# Reading a minibinder interface on an actinomycete HIT protein

The target was a protein from Actinomycetes containing a HIT (histidine triad) domain.

Target sequence: MATEEVKIDTTCVFCDIIAERAPATIVRAWPETIAITPIDPVTPGHVLVIPHTHVTDVAESPEVSARTMARAAELAAEHPAVNIITSRGKPATQSVFHLHLHVVPRVPGDGLLLPWTSRP

The binder was a helical minibinder of 91 residues.

Starting sequence: SDFSEIERLLAESGPDSKIAKKILEIIKRLASGGKLSDKEIESYVKNDFSPEDMHLLFKAFKIAKKKGLNPELMKEYENKFVAQRMKEQQN

This is the structural model for those sequences.
Amino acid sequence: MATEEVKIDTTCVFCDIIAERAPATIVRAWPETIAITPIDPVTPGHVLVIPHTHVTDVAESPEVSARTMARAAELAAEHPAVNIITSRGKPATQSVFHLHLHVVPRVPGDGLLLPWTSRP
Amino acid sequence: SDFSEIERLLAESGPDSKIAKKILEIIKRLASGGKLSDKEIESYVKNDFSPEDMHLLFKAFKIAKKKGLNPELMKEYENKFVAQRMKEQQN
Repeated sequence: MATEEVKIDTTCVFCDIIAERAPATIVRAWPETIAITPIDPVTPGHVLVIPHTHVTDVAESPEVSARTMARAAELAAEHPAVNIITSRGKPATQSVFHLHLHVVPRVPGDGLLLPWTSRP
Repeated sequence: SDFSEIERLLAESGPDSKIAKKILEIIKRLASGGKLSDKEIESYVKNDFSPEDMHLLFKAFKIAKKKGLNPELMKEYENKFVAQRMKEQQN
């Protein structure tokens, strides 16, 4: 990997994927961002959009987050219905502490819940 | 042998003999249809393999799949090692 972004964390699995030190299925690549298939995709077309620069979450660098969202939006445009979701912190279920945006295509009856759809 | 390319990878890359032996044992076990428990995978990732050792393991998985050495099982366990690596990162 030959990025000019400031942070690369060699203990981070997403950094290793970007550097080709760990495997992933690459869906799309940009000079500063990569989109990969998650191990257990929840819907057809579910991808993770990940900046090359290691920032922990959406709040650490608004500039990196904005660029990452722009790339996620490009992928979202390929589907008529999409949720884009990112989590900050363990209570929000963040498990890898390198910013990633889930692009989750939706169809009627797919069974996936959101905070407001899980209530009667 | 079917494992000679992996053995050359491990010798050329310079891990100590214990790490190289563990990687080869994992590959040989999976090639023969053996399995690893979740506890074994956790122990390898947490206790034995550095990030550089994990990189060599993934290269060995890639070679094994290319050579047709039980490629569906290799892919399954490759994914399990990646998933375990992700769990260890959150700690």

The site on the target was mostly loop, including T10 to C12, E20 to T25, I39, S95 and V96, with V13 and D16 contributed by a helix. The binder faced it with its fourth and fifth helices. All structures and changes in binding described here came from computation, not experiment. Each mutant was compared with the parent sequence, meaning the best design up to that point.

## The charged residues of the binding face

The first mutant combined H55E and A83W, and predicted affinity decreased sharply. The binder's H55 had rested against target R21, while A83 had only grazed target I39. No reliable bound structure emerged for the mutant. An acid near the target's D16 or a bulky ring in a small space could have been responsible, but the two replacements were not separated.

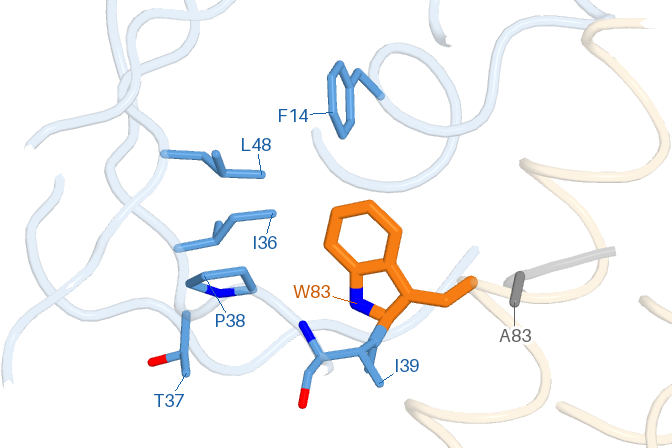
The A83W replacement near target F14, I39 and L48, with the old side chain in gray, the new one in orange and target residues in blue. Each close-up shows one of several predicted models, with close polar atoms joined by dashes; a bond that most other predictions lack is treated as absent in the text.

R85A caused a large decrease in predicted affinity. On helix 5, R85 had formed a salt bridge with target D16, hydrogen-bonded to the backbone of T11 and lain against V13 and D16. Alanine has neither the reach nor the charge for this, and the mutant could not be placed with confidence, suggesting that the arginine was an anchor.

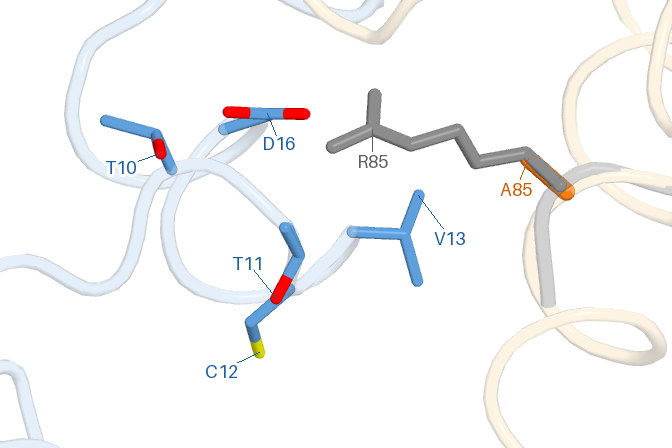
R85A beside target T11, V13 and D16.

With E78K, predicted affinity fell steeply. The binder's E78, also on helix 5, had packed against target P23, and the lysine mutant had no dependable binding mode. The replacement reversed a charge, but E78 had no salt bridge with the target, so its contacts did not explain the loss.

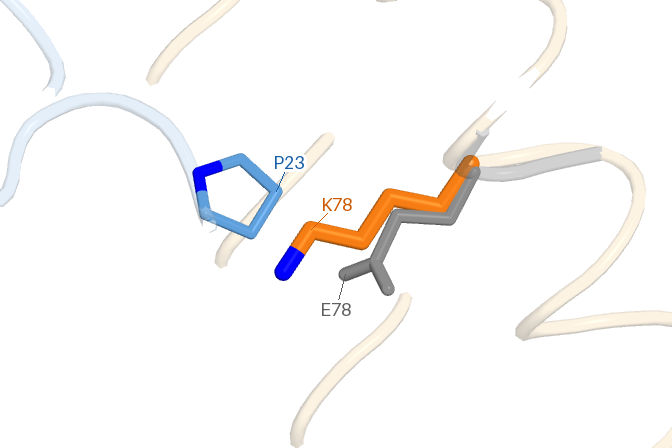
E78K next to target P23, with the mutant laid onto the parent's pose.

## The nonpolar surface around target P23 and I39

P51L and V82L together brought a large increase in predicted affinity. On helix 4, P51 had scarcely reached target T10, whereas L51 packed against T11. On helix 5, L82 retained valine's partners, target P23 and I39. Elsewhere, the binder's H55 gained packing and a hydrogen bond with target D16, and M86 reached I39, although Q90 lost its backbone hydrogen bond to target K90.

Leucine extends farther than either original residue and suits a helix well, so the pair may have seated the binder more snugly. Neither replacement could be credited alone, and both entered the parent sequence.

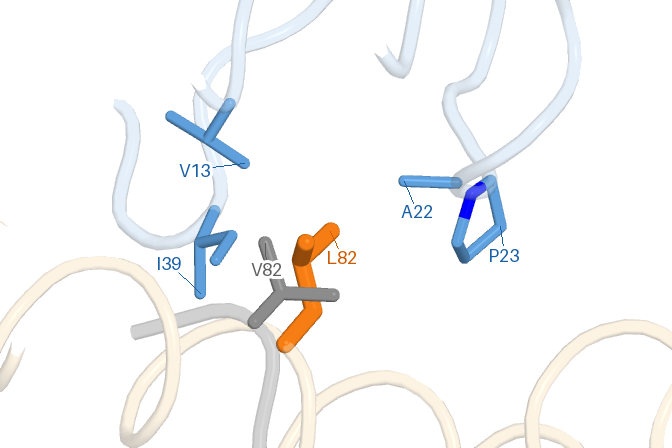
V82L among target V13, A22, P23 and I39.

Predicted affinity decreased with M86W. The binder's methionine had touched target V13 and I39. Tryptophan kept these and added F14, L48 and V96, while binder Q90 gained a hydrogen bond to target S95. The broader contact did not account for the result, although a rigid ring may have been harder to accommodate than a flexible chain.

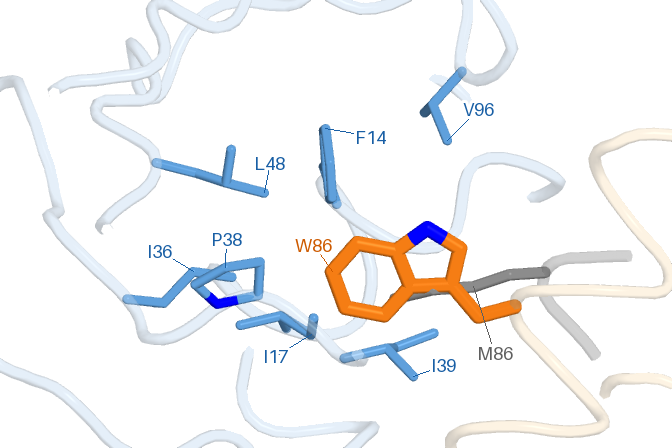
M86W surrounded by target F14, I39, L48 and V96.

The E78L mutant showed a large decrease in predicted affinity. Leucine might have seemed a natural substitute for a glutamate packed against target P23, yet the complex could no longer be modelled convincingly. Since lysine had also fared badly, something beyond simple packing, perhaps the negative charge, appeared to matter here.

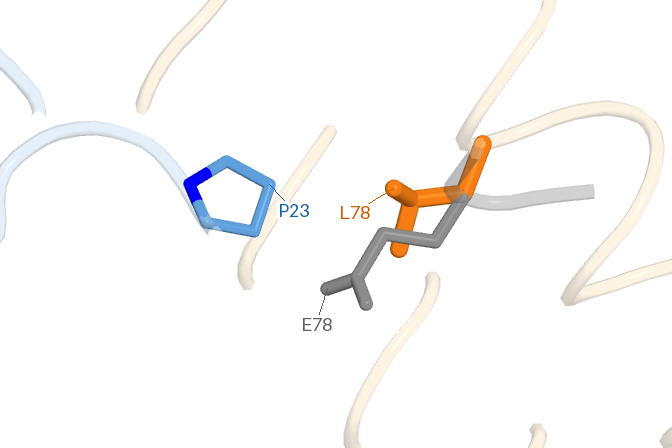
E78L alongside target P23.

N79F increased predicted affinity. The binder's asparagine on helix 5 had only brushed target I39, whereas phenylalanine lay against P23 and A24. Aromatic faces pack well on proline rings, which offered a plausible reason for the gain.

Other contacts shifted too. Binder K62 formed a salt bridge with target E20, and A83 settled against I39 as M86 left it. Binder Q89 traded its contact with target C12 and its hydrogen bond to the V13 backbone for a hydrogen bond to the T11 backbone. F79 joined L51 and L82 in the parent sequence.

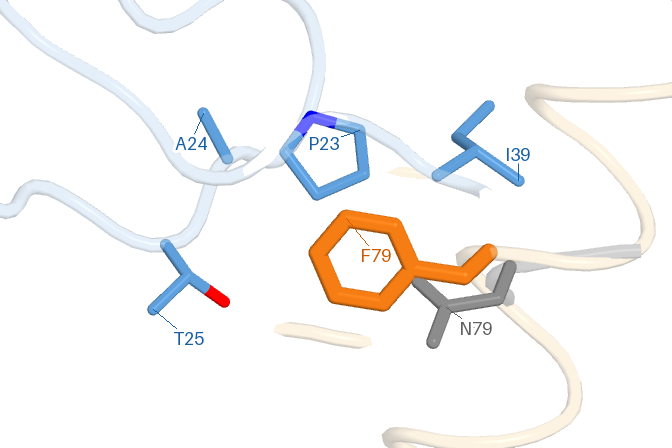
N79F beside target P23, A24, T25 and I39.

## The region around target D16

An increase in predicted affinity followed H55R. The binder's histidine had hydrogen-bonded to target D16 and packed against D16 and R21. Arginine made a salt bridge with D16, reached the backbone of T10 with a hydrogen bond and still lay against R21. These interactions apparently outweighed the cost of bringing a positive charge near the target's own arginine. R55 was kept in the parent sequence, where it shared D16 with R85.

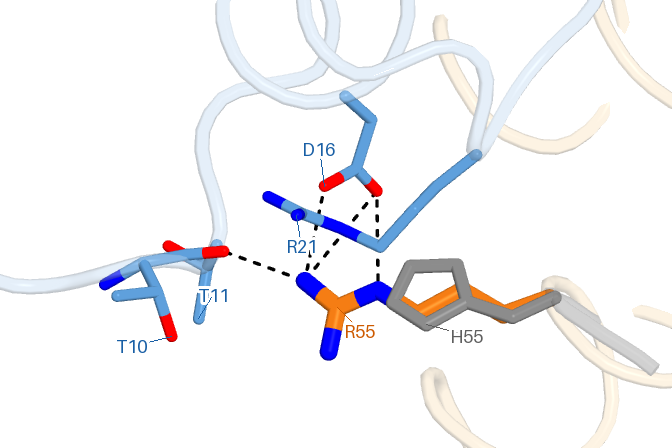
H55R among target T10, T11, D16 and R21.

For R85Y, the decrease in predicted affinity was large. Tyrosine preserved the binder's packing on target V13 but lost all contact with D16, including the salt bridge. The ring offered bulk without charge, and R55 evidently could not make up for the missing arginine.

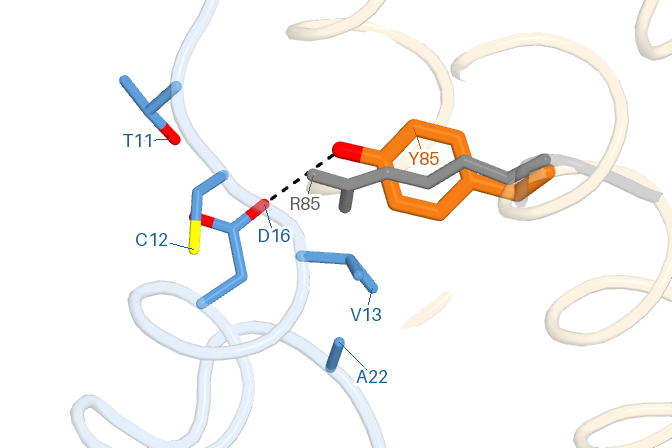
R85Y near target V13 and D16.

R55Q sharply decreased predicted affinity. Glutamine still hydrogen-bonded to target D16 and packed against R21, but the salt bridge and the bond to the T10 backbone disappeared. Like histidine, it supplied a polar contact where arginine's charge and reach seemed more valuable. Removing the like-charge pairing with R21 did not compensate.

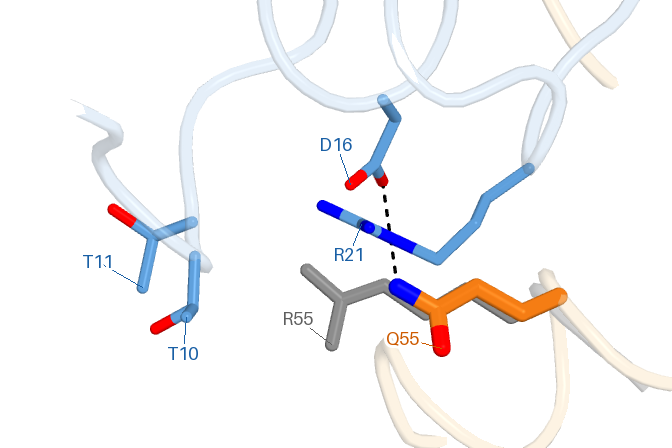
R55Q with target T10, T11, D16 and R21.

## Around the target's P23 loop and the end of helix 5

Combining F58R with E78A produced a large decrease in predicted affinity. The binder's F58, on helix 4, had covered target A22 and P23, and E78 had also touched P23. The mutant's placement became uncertain. A charged side chain is a poor match for that nonpolar surface, but single replacements of E78 had already been very costly, so the role of F58 remained unresolved.

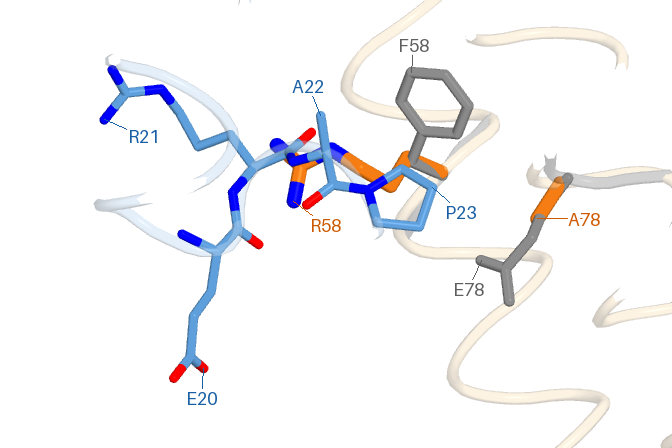
F58R and E78A by target E20, R21, A22 and P23, with the mutant overlaid on the parent's pose.

Q89Y decreased predicted affinity. Near the end of helix 5, glutamine had hydrogen-bonded to the backbone of target T11. Tyrosine found no lasting partner, and neighboring Q90 lost its contact with target S95. A flexible amide was probably better able to meet the backbone than a hydroxyl held on a stiff ring.

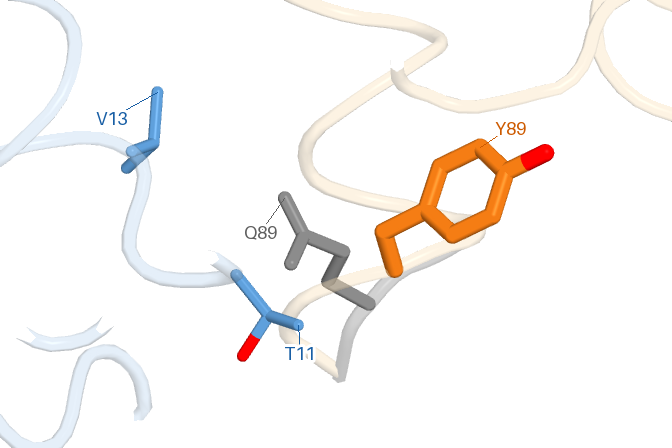
Q89Y near target T11 and V13.

Predicted affinity went down with F79Q. Unlike phenylalanine on target P23 and A24, glutamine made no persistent contact. The salt bridge between binder K62 and target E20 vanished, while M86 regained I39. This partly reversed the changes seen with N79F and supported the idea that the ring helped position the binder.

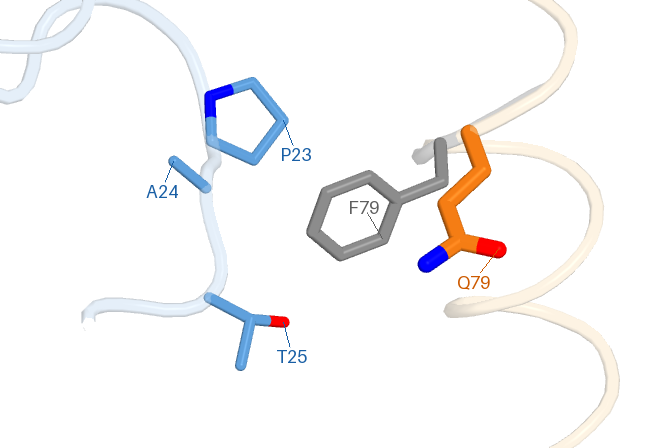
F79Q beside target P23, A24 and T25.

The pair F79L and Q90N also decreased predicted affinity. Leucine gave up the packing on target P23 and A24 and only skimmed I39, whereas N90 touched target S95 as glutamine had. The contacts pointed toward position 79, hinting that being hydrophobic was not enough there, but a cost from Q90N could not be excluded.

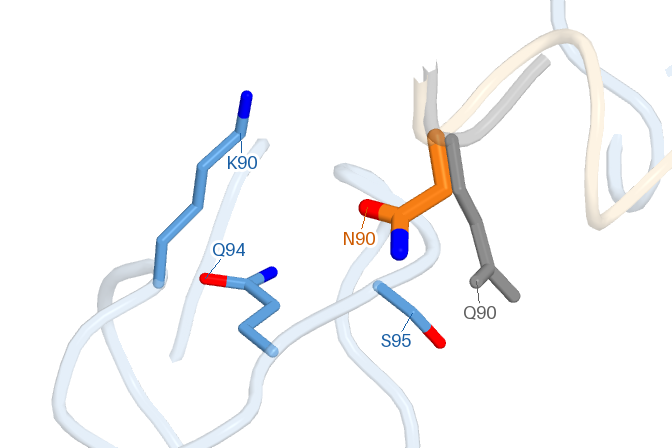
Q90N next to target K90, Q94 and S95.

## The middle of the interface, from target V13 to P23

With L82M came a decrease in predicted affinity. The binder's leucine had spanned target P23 and I39. Methionine kept P23 but left I39 for V13, I17 and A22, and binder Q89 lost its hydrogen bond to the T11 backbone. Leucine's branched shape may have fitted this spot better than a longer, unbranched chain.

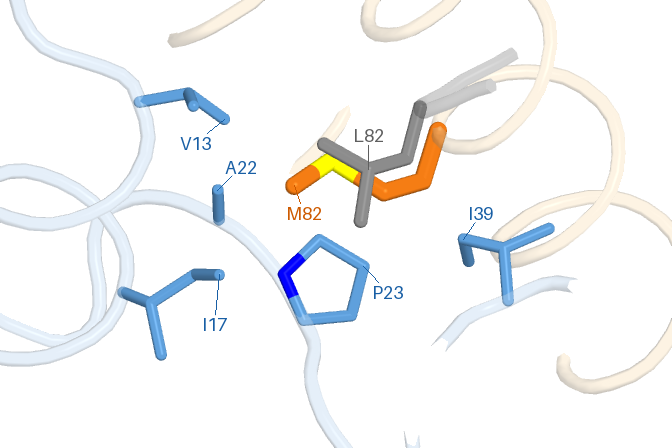
L82M among target V13, I17, A22, P23 and I39.

R85V lowered predicted affinity. Valine maintained no contact with the target, giving up both the salt bridge to D16 and the packing on V13, although binder Q89 now touched V13. The contacts did not show why this cost less than tyrosine had. Still, alanine, tyrosine and valine all lacked a charge to pair with D16, and all fell short of arginine.

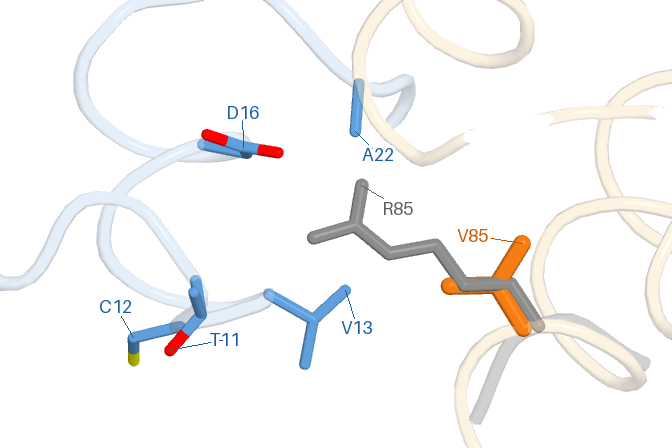
R85V near target C12, V13 and D16.

Predicted affinity decreased greatly when R55K was combined with F58T. In the parent sequence, R55 had engaged target T10, D16 and R21, and F58 had covered A22 and P23. The mutant yielded no trustworthy complex. Lysine keeps the charge but lacks arginine's broad hydrogen-bonding group, and threonine offers much less surface than phenylalanine, so either could have contributed.

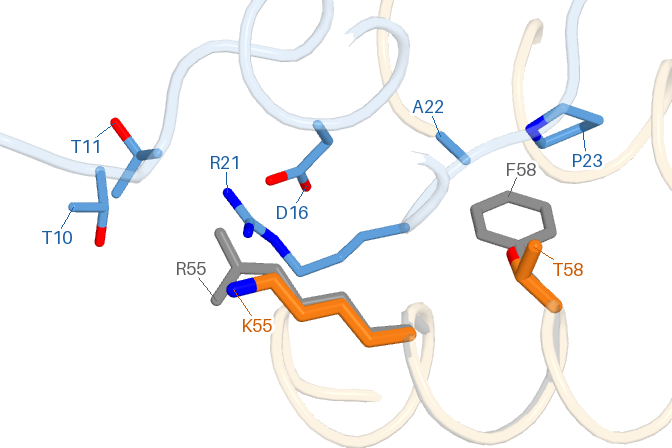
R55K and F58T near target D16, R21, A22 and P23, with the mutant superimposed on the parent's pose.

F58I together with F79R gave a large decrease in predicted affinity. Both binder phenylalanines had contacted target P23, with F58 also on A22 and F79 on A24. Without them, no arrangement was predicted with confidence. Loss of aromatic cover on this loop was a likely cause, though the effect could not be divided between the replacements.

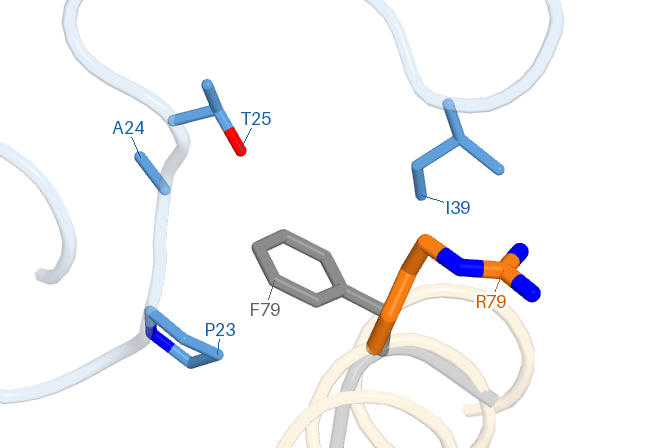
F79R by target P23, A24, T25 and I39, with the mutant placed on the parent's pose.

## What the target's surface asked of a binder

The best design overall carried P51L, H55R, N79F and V82L. Its predicted affinity was far higher than that of the starting sequence, and its interface was modelled with confidence.

Final sequence: SDFSEIERLLAESGPDSKIAKKILEIIKRLASGGKLSDKEIESYVKNDFSLEDMRLLFKAFKIAKKKGLNPELMKEYEFKFLAQRMKEQQN

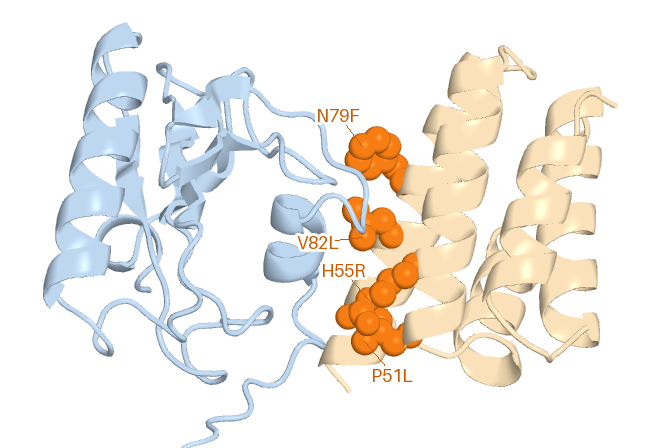
The whole final complex, with the target in pale blue, the binder in pale orange and side chains that differ from the start as orange spheres.

The predictions favored arginine at binder positions 55 and 85, each forming a salt bridge with target D16. They also favored nonpolar cover for the target's A22 to A24 stretch and I39, supplied by an aromatic ring at 79 and leucine at 82. F58 appeared to belong to this group, though it was never replaced alone. Glutamate was preferred at 78, for reasons its contact with P23 left unexplained.

Around these positions, the favored binder had flexible methionine at 86 against target V13 and glutamine at 89 bonded to the T11 backbone. L51 against T11, K62 paired with E20, A83 against I39 and Q90 against S95 completed the interface, with their individual contributions untested.

The predictions argued against uncharged substitutes for either arginine, replacement of E78, a polar side chain at 79 and large rings at 86 or 89. They also argued against seeking contact for its own sake: W86 and M82 each touched more of the target, yet both decreased predicted affinity.